The binder covered a largely helical surface on a chorismate mutase from a Gemmatimonadota bacterium. This surface combined a tryptophan, a proline and a loop leucine with several acidic and basic side chains.

Target sequence: MVGRMSADPLPDSTAGAQERLEELRERIIAVDDEIIQLIGERQDLVLEIGRIKESLGLPILDPTREARVVRRVAERSRALGVDEELTRDVIWRIISSARQTQSQRSSSEPPPKPTEPSPEP

Starting minibinder, 82 residues: SRLARRIRRKLRELIRENRGHPESLAAFVEYQKPTKEQGVTVREFARMMRRALREVARELGLSPEELRRWLRQLERELRKLQ

Predicted complex (target, then binder):
């Protein structure tokens, strides 16, 4: 409520404020769940990309693309008014985790099945 | 400075996790390059990065050959900022 609803929002603000606080907390929980889901979806895509690169004999590490991802996140953050330092930290951690997962897979997982290629560093 | 300390800490993590892969510096430089609000020039940032790399290399026991590979890659990435 942006406008001036006379005194109703402010004098009843204790009970109304508590009710709104509970609503916002529920919304934050839902947003957190969406964030977790998107992180999982991204991880699945990275793993599938890794399998395709392995089957094509392409290198897993793509530093130029990683740099572009960080740059795009910074640009989008500025456009959306989101804290650029925060989003850089978040995307850096996600990229670093993805790199570790692909590195572990390539060093520890042999090609076990005819239809499942294994990554090569 | 606070930025220099952060760079060193994060670079230590990067090298520890990616020791054989100096190309990982490409994304790292994008991650750590200063914003306008920080008021740090590219030249100052480059000096911070070089100092941090030598200090971390010493801490982690990189061989002279390893250090040369990491420094060569860093210079490549820093030139892109010019």
């Amino acid at each position: 409520m942006v406008g001036r609803m006379s005194a109703d929002p402010l004098p009843d603000s204790t009970a109304g404020a508590q009710e709104r606080l509970e609503e916002l907390r529920e919304r934050i929980i839902a947003v957190d769940d969406e964030i977790i889901q998107l992180i999982g979806e991204r991880q699945d895509l990275v793993l599938e990309i890794g399998r395709i690169k392995e089957s094509l004999g392409l290198p897993i590490l793509d530093p130029t693309r990683e740099a572009r991802v960080v740059r795009r996140v910074a640009e989008r953050s500025r456009a959306l008014g989101v804290d650029e330092e925060l989003t850089r930290d978040v995307i850096w951690r996600i990229i670093s985790s993805a790199r570790q997962t692909q590195s572990q897979r390539s060093s520890s997982e042999p090609p076990p099945k005819p239809t499942e290629p294994s990554p090569e560093p | 400075s606070r930025l220099a300390r952060r760079i060193r800490r994060k670079l230590r993590e990067l090298i520890r996790e990616n020791r054989g892969h100096p190309e990982s510096l490409a994304a790292f430089v994008e991650y750590q390059k200063p914003t306008k609000e920080q008021g740090v020039t590219v030249r100052e940032f480059a000096r911070m990065m070089r100092r941090a790399l030598r200090e971390v290399a010493r801490e982690l026991g990189l061989s002279p050959e390893e250090l040369r590979r990491w420094l060569r890659q860093l210079e490549r990435e820093l030139r892109k900022l010019q």

The binder's second helix lay across the target's Pro63, Ala67, Val70 and Trp92, while its first helix reached the target's Asp89, Trp92 and Gln100. Each design was made from, and compared with, the best so far, called the parent sequence. All structures and outcomes here were predicted computationally, and real binding may differ.

The first design had phenylalanine in place of Leu14, which lay against the target's Trp92, and glutamate in place of Ala26, which touched the target's Pro63. It ranked far better and became the parent sequence. Phe14, in the first helix, met Trp92 with an aromatic ring, while Glu26, in the second, also reached the target's Ala67 and hydrogen-bonded to its Thr64. Either substitution could have helped by enlarging the contact surface.

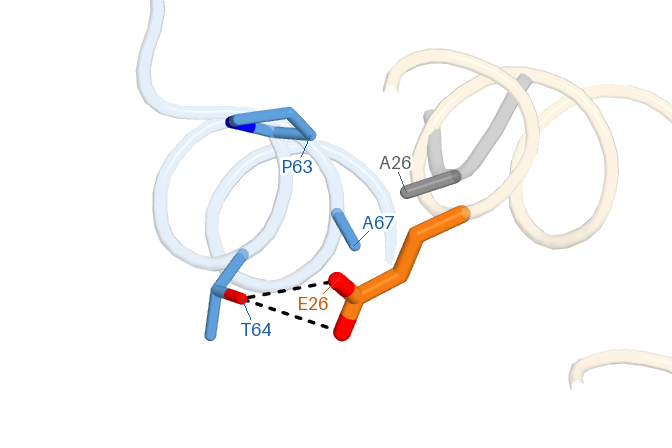
Glutamate (orange) in place of Ala26 (gray), with the target's Pro63, Thr64 and Ala67 (blue). These views use one predicted model apiece and draw its polar contacts as dashes; the text counts only contacts that most of the models share.

Next came phenylalanine in place of Arg6, aspartate in place of Glu23 and alanine in place of Phe28. On the target, Arg6 had formed salt bridges with Glu85 and Asp89, Glu23 had touched Leu61 and Pro63, and Phe28 had met Trp92. Predicted binding was far weaker, and the binder could not be placed reliably. Lost charge pairing and reduced packing were both plausible causes.

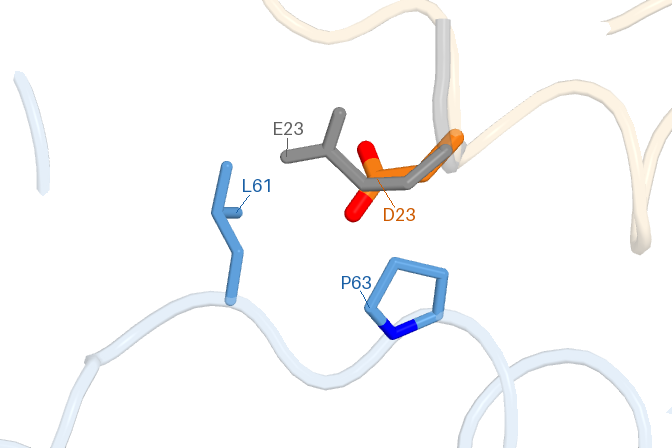
Aspartate in place of Glu23, with the target's Leu61 and Pro63.

Tyrosine in place of Arg6, the partner of the target's Glu85 and Asp89, was paired with alanine in place of Gln38, a loop residue that grazed Glu85. This design ranked far worse. Its position on the target was uncertain, perhaps because a neutral ring could not complement the acidic patch, although the alanine may have contributed.

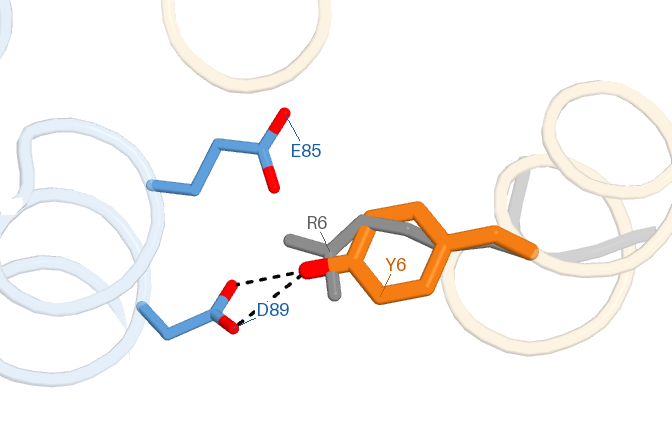
Tyrosine in place of Arg6, with the target's Glu85 and Asp89.

Isoleucine in place of Ala27 changed a second-helix residue that sat against the target's Glu66 and Trp92. The substitution was predicted to impair binding severely. No dependable arrangement of the complex emerged, suggesting that a branched side chain did not fit where a methyl group had.

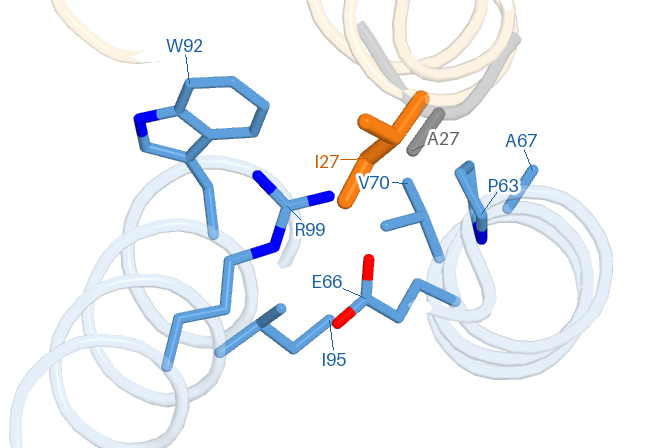
Isoleucine in place of Ala27, with target residues including Glu66, Ala67 and Trp92.

Another design tried tyrosine in place of Glu26, which touched the target's Pro63 and Ala67 and hydrogen-bonded to its Thr64. It ranked worse. Tyrosine kept those neighbours but bonded to the target's Arg71 instead, and the bulky ring may have suited this site less well.

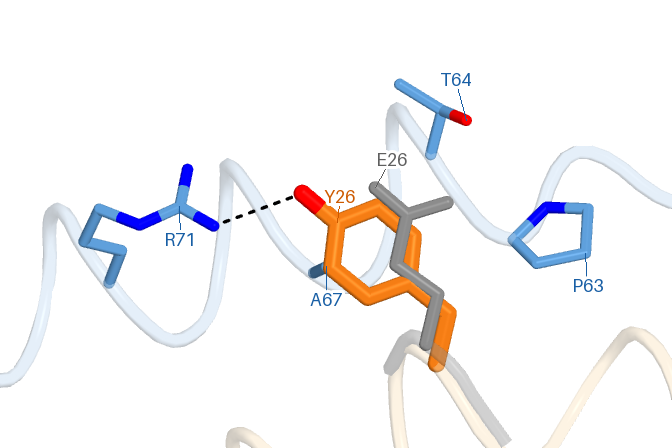
Tyrosine in place of Glu26, with the target's Pro63, Thr64, Ala67 and Arg71.

Phenylalanine in place of Arg6 returned, now with glutamine in place of both Glu17 and Asn18. On the target, Arg6 had paired with the acidic patch, Glu17 had hydrogen-bonded to Gln100, and Asn18 had brushed Arg99. A far weaker binder was expected. Phe6 and Gln17 made only glancing contacts, and the lost polar interactions apparently outweighed new ones from Gln18 to the target's Arg99 and from Gln38 to its Glu85.

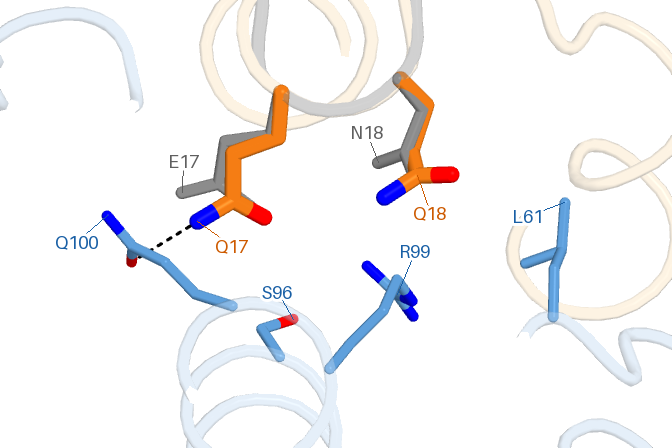
Glutamine in place of Glu17 and Asn18, with the old binder laid onto the new pose beside the target's Leu61, Ser96, Arg99 and Gln100.

The following design carried glutamate in place of Gln38, proline in place of Val42 and tyrosine in place of Trp70. Gln38 had skimmed the target's Glu85, while the others, in the third and fourth helices, had no lasting target contact. The ranking was essentially unchanged, so the parent sequence stayed. None of the new residues engaged the target, which probably explained the tolerance. Elsewhere, Glu17 gained a salt bridge to the target's Arg93, and Arg6 lost one to its Asp89.

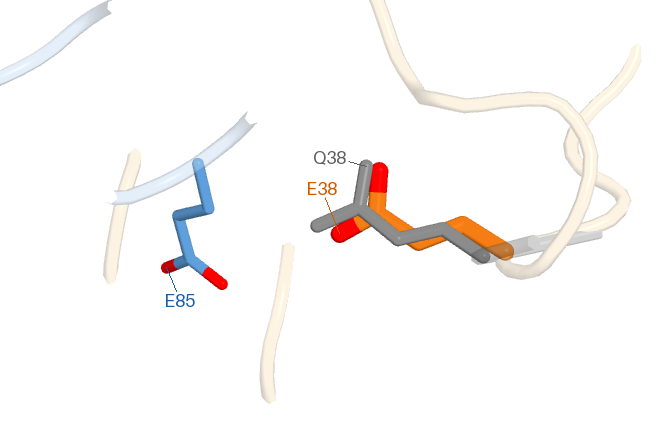
Glutamate in place of Gln38, with the target's Glu85.

The second helix then received arginine in place of Glu26, glycine in place of Glu30 and proline in place of Tyr31. On the target, Glu26 had bonded to Thr64, Glu30 had paired with Arg71, and Tyr31 had rested on Arg88 and Trp92 while hydrogen-bonding to Asp89. The design ranked far worse and had no well-defined binding mode. Besides removing those side chains, it probably destabilized the helix, as glycine and proline often do.

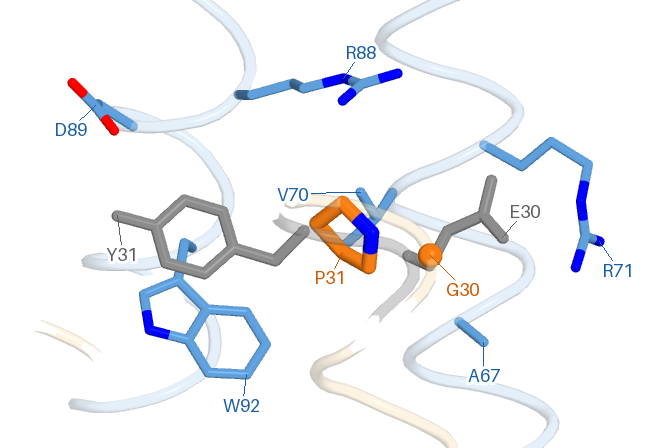
Proline in place of Tyr31 and glycine in place of Glu30, laid onto the earlier pose beside target residues including Arg71, Asp89 and Trp92.

Asparagine in place of His21, isoleucine in place of Glu26 and methionine in place of Gln32 came together. On the target, the loop histidine had touched Leu61, the glutamate Pro63, Thr64 and Ala67, and the glutamine, faintly, Arg88. This design was predicted to bind more tightly and became the parent sequence. Asn21 and Met32 kept their predecessors' contacts, while Ile26 touched only Pro63, so the Thr64 hydrogen bond appeared dispensable. The binder's Glu23 left Leu61, but its Arg2 gained a salt bridge to the target's Glu85, against which Arg6 now also rested. No single substitution could be credited.

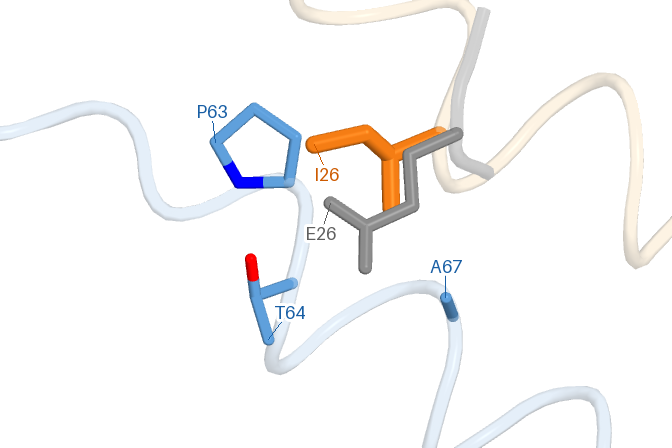
Isoleucine in place of Glu26, with the target's Pro63, Thr64 and Ala67.

Aspartate in place of Glu30 shortened a residue that lay against the target's Ala67 and Val70, paired with its Arg71 and made a backbone hydrogen bond with its Arg88. Binding was predicted to weaken. All these contacts persisted and so did not explain the result, though a shorter side chain may have made them with poorer geometry.

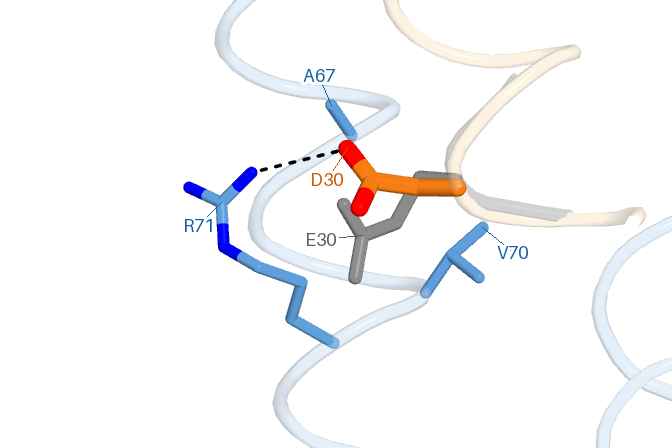
Aspartate in place of Glu30, with the target's Ala67, Val70 and Arg71.

Tryptophan in place of Tyr31 enlarged the ring that met the target's Arg88, Asp89 and Trp92. It ranked about level with the parent sequence and was not kept. Tryptophan likewise offered an aromatic face and a hydrogen bond to Asp89, which probably made it an adequate replacement. Meanwhile, Gln38 gained a bond to the target's Glu85, Glu17 lost its bond to the target's Gln100, and Phe28 came away from Trp92.

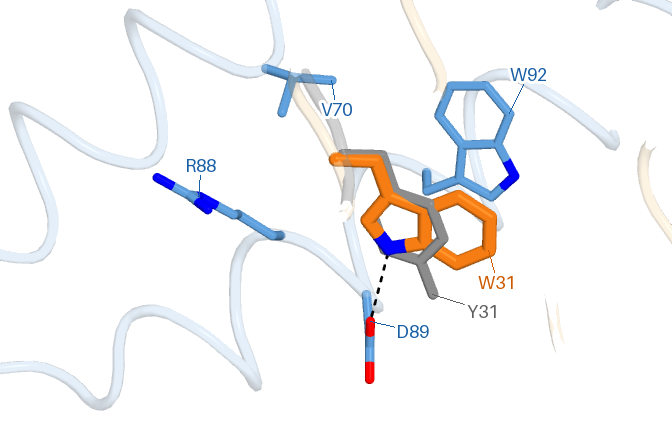
Tryptophan in place of Tyr31, with the target's Val70, Arg88, Asp89 and Trp92.

The next design combined asparagine in place of Phe14, tyrosine in place of Ile26 and phenylalanine in place of Tyr31, whose target partners included Trp92, Pro63 and Asp89, respectively. It was expected to be a much weaker binder. Asn14 scarcely reached Trp92, Phe31 lacked the hydroxyl for Asp89, and Thr35 left the target's Glu84. These losses may all have mattered, even though Tyr26 spread onto the target's Thr64 and Ala67.

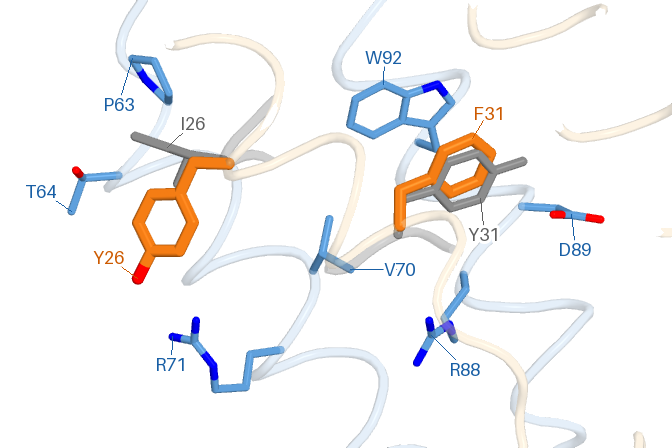
Phenylalanine in place of Tyr31 and tyrosine in place of Ile26, with target residues including Pro63, Thr64, Asp89 and Trp92.

Serine in place of Arg2, alanine in place of Glu17 and aspartate in place of Glu30 altered the partners of the target's Glu85, Gln100 and Arg71, respectively. The result ranked far worse. Ser2 and Ala17 fell out of contact, Asp30 kept only its salt bridge, and Arg6 no longer rested against Glu85. The shorter side chains seemingly lacked the necessary reach.

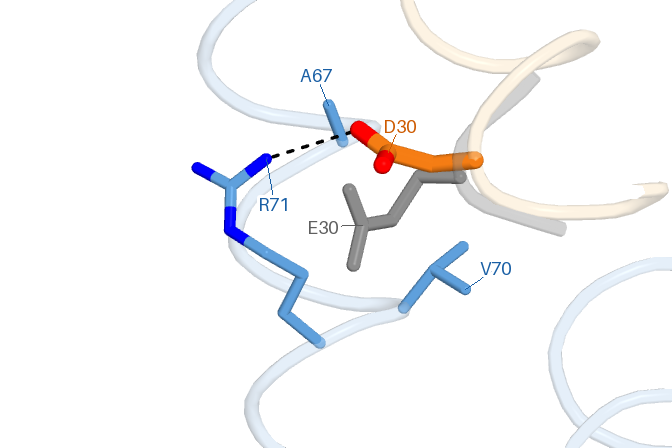
Aspartate in place of Glu30, beside the target's Ala67, Val70 and Arg71.

In the loop after the second helix, threonine in place of Lys33 accompanied glutamate in place of Gln38. Lys33 had made a backbone hydrogen bond with the target's Arg88, and Gln38 had lightly touched its Glu85. The pair was predicted to impair binding. Thr33 kept the bond and Glu38 made no stable contact, which explained little, though a more negative loop may have been unfavorable near the target's acidic residues.

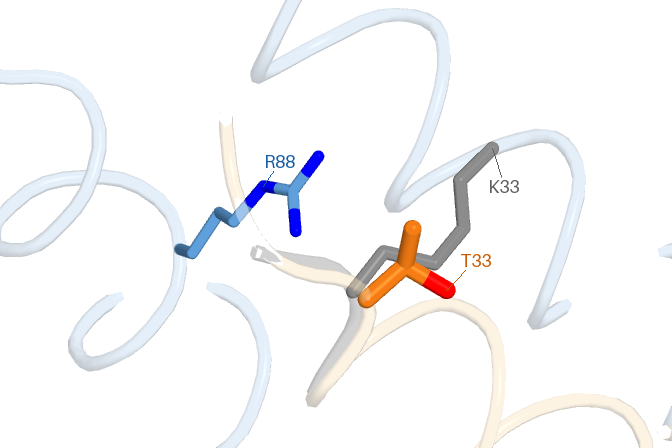
Threonine in place of Lys33, with the target's Arg88.

Valine in place of Phe28, tyrosine in place of Glu30 and arginine in place of Gln38 followed. The old residues had met the target's Trp92, Arg71 and, marginally, Glu85, respectively. Much weaker binding was predicted, with no trustworthy placement of the binder. Reduced cover for Trp92 and a bulky ring unable to form the salt bridge were possible reasons.

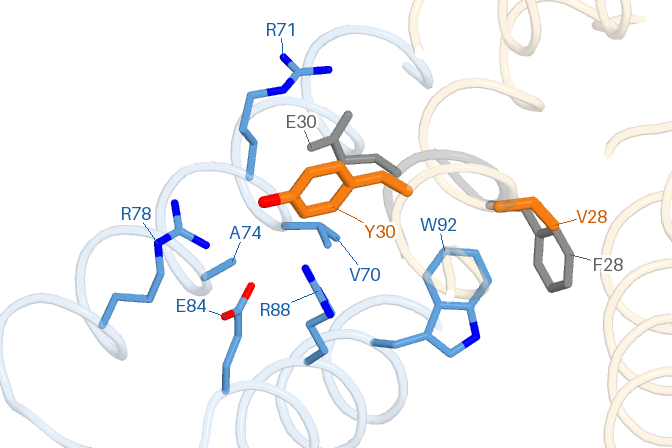
Tyrosine in place of Glu30 and valine in place of Phe28, with target residues including Val70, Arg71 and Trp92.

Glutamine in place of Glu30 neutralized the partner of the target's Arg71 without changing its length. The design ranked worse. Gln30 still touched the target's Ala67 and Val70 but lost the salt bridge and the backbone bond, and Glu17 lost its bond to the target's Gln100. Together with the aspartate result, this suggested that both charge and length mattered.

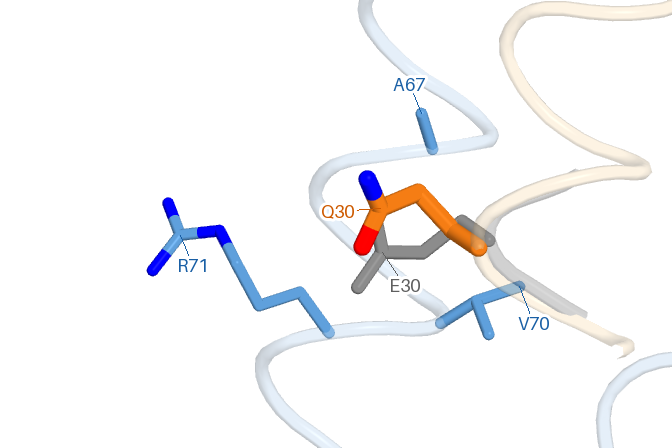
Glutamine in place of Glu30, with the target's Ala67, Val70 and Arg71.

Leucine in place of Asn18 changed a loop residue that only brushed the target's Arg99. It was predicted to improve binding, and the design became the parent sequence. Leu18 settled against the target's Leu61 and Arg99, probably burying nonpolar surface on the leucine and along the arginine's carbon chain. Glu17 also gained a salt bridge to Arg99, and Ser24 met the target's Pro63.

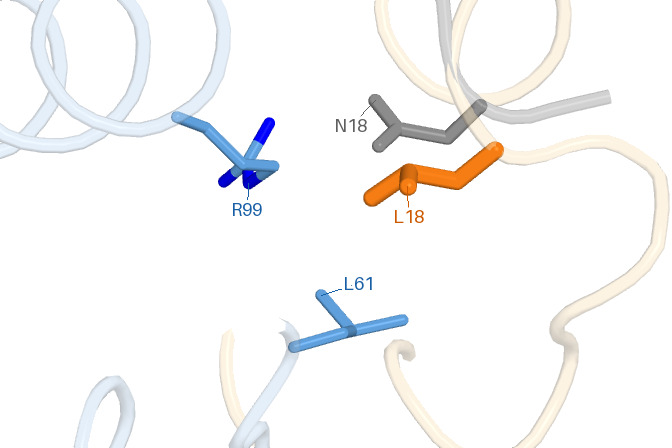
Leucine in place of Asn18, with the target's Leu61 and Arg99.

Asparagine in place of Leu18 was then combined with aspartate in place of Asn21 and leucine in place of Tyr31. On the target, both loop residues had touched Leu61, and Tyr31 had bonded to Asp89. A weaker binder was expected. Asn18 hydrogen-bonded to the target's Arg99, but Leu61 was left nearly uncovered, Leu31 lost Asp89, and the recent Glu17 and Ser24 contacts disappeared. A new salt bridge from the binder's Lys10 to Asp89 apparently did not compensate.

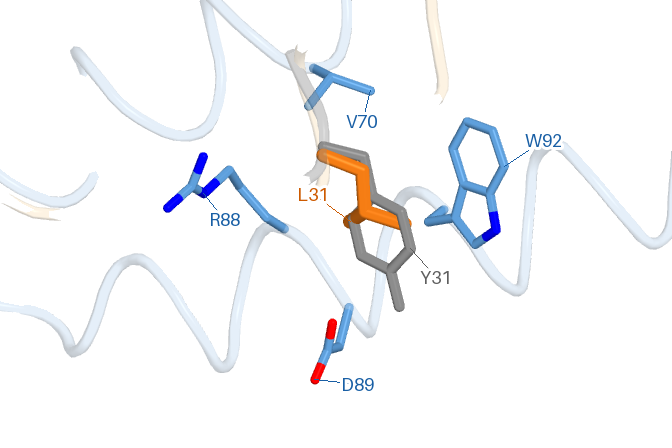
Leucine in place of Tyr31, with the target's Val70, Arg88, Asp89 and Trp92.

Leucine in place of Ile26 reshaped a side chain that now touched the target's Pro63 and Ala67. Predicted binding hardly changed, and isoleucine was retained. Leu26 kept Ala67 and traded Pro63 for the target's Thor64, suggesting that either aliphatic shape fitted.

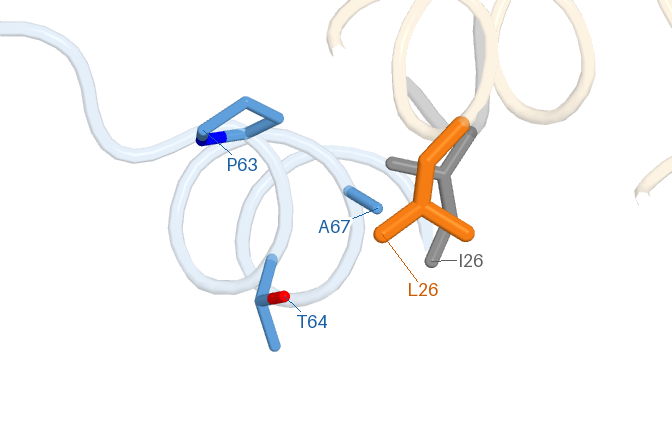
Leucine in place of Ile26, with the target's Pro63, Thr64 and Ala67.

The best design overall had phenylalanine in place of Leu14, leucine in place of Asn18, asparagine in place of His21, isoleucine in place of Ala26 and methionine in place of Gln32. It ranked far better than the start, and its interface was predicted with confidence.

Final sequence: SRLARRIRRKLREFIRELRGNPESLIAFVEYMKPTKEQGVTVREFARMMRRALREVARELGLSPEELRRWLRQLERELRKLQ

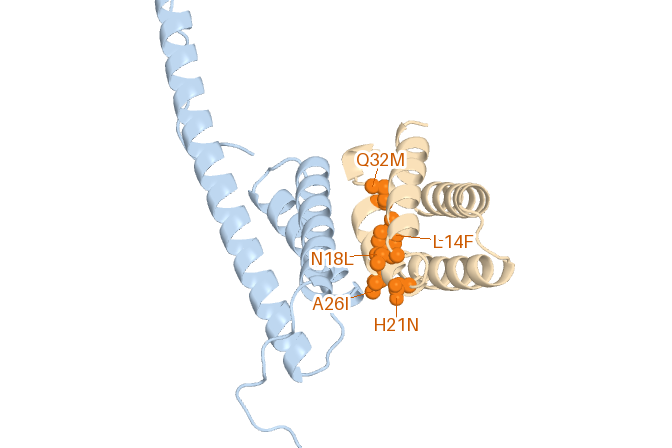
The final complex, with the target pale blue, the binder pale orange and the side chains that differ from the start as orange spheres.

The predictions favored a binder that surrounded the target's Trp92 with aromatic side chains at positions 14, 28 and 31 and a small alanine at 27. At 31, tyrosine or tryptophan served, each able to donate a hydrogen bond to the target's Asp89. Aliphatic residues suited the neighbouring surface, with leucine at 18 against the target's Leu61 and Arg99, and isoleucine or leucine at 26 near its Ala67. Complementary charges completed the interface: Glu30 for the target's Arg71 and, on less direct evidence, Arg6 for its Glu85 and Asp89 and Glu17 for its Arg99. The clearest things to avoid were a bulky branched residue at 27, tyrosine at 26, and a shorter or neutral residue at 30. Combinations that removed Arg6, shrank Phe14 or Phe28, or put glycine and proline into the second helix were also strongly disfavored.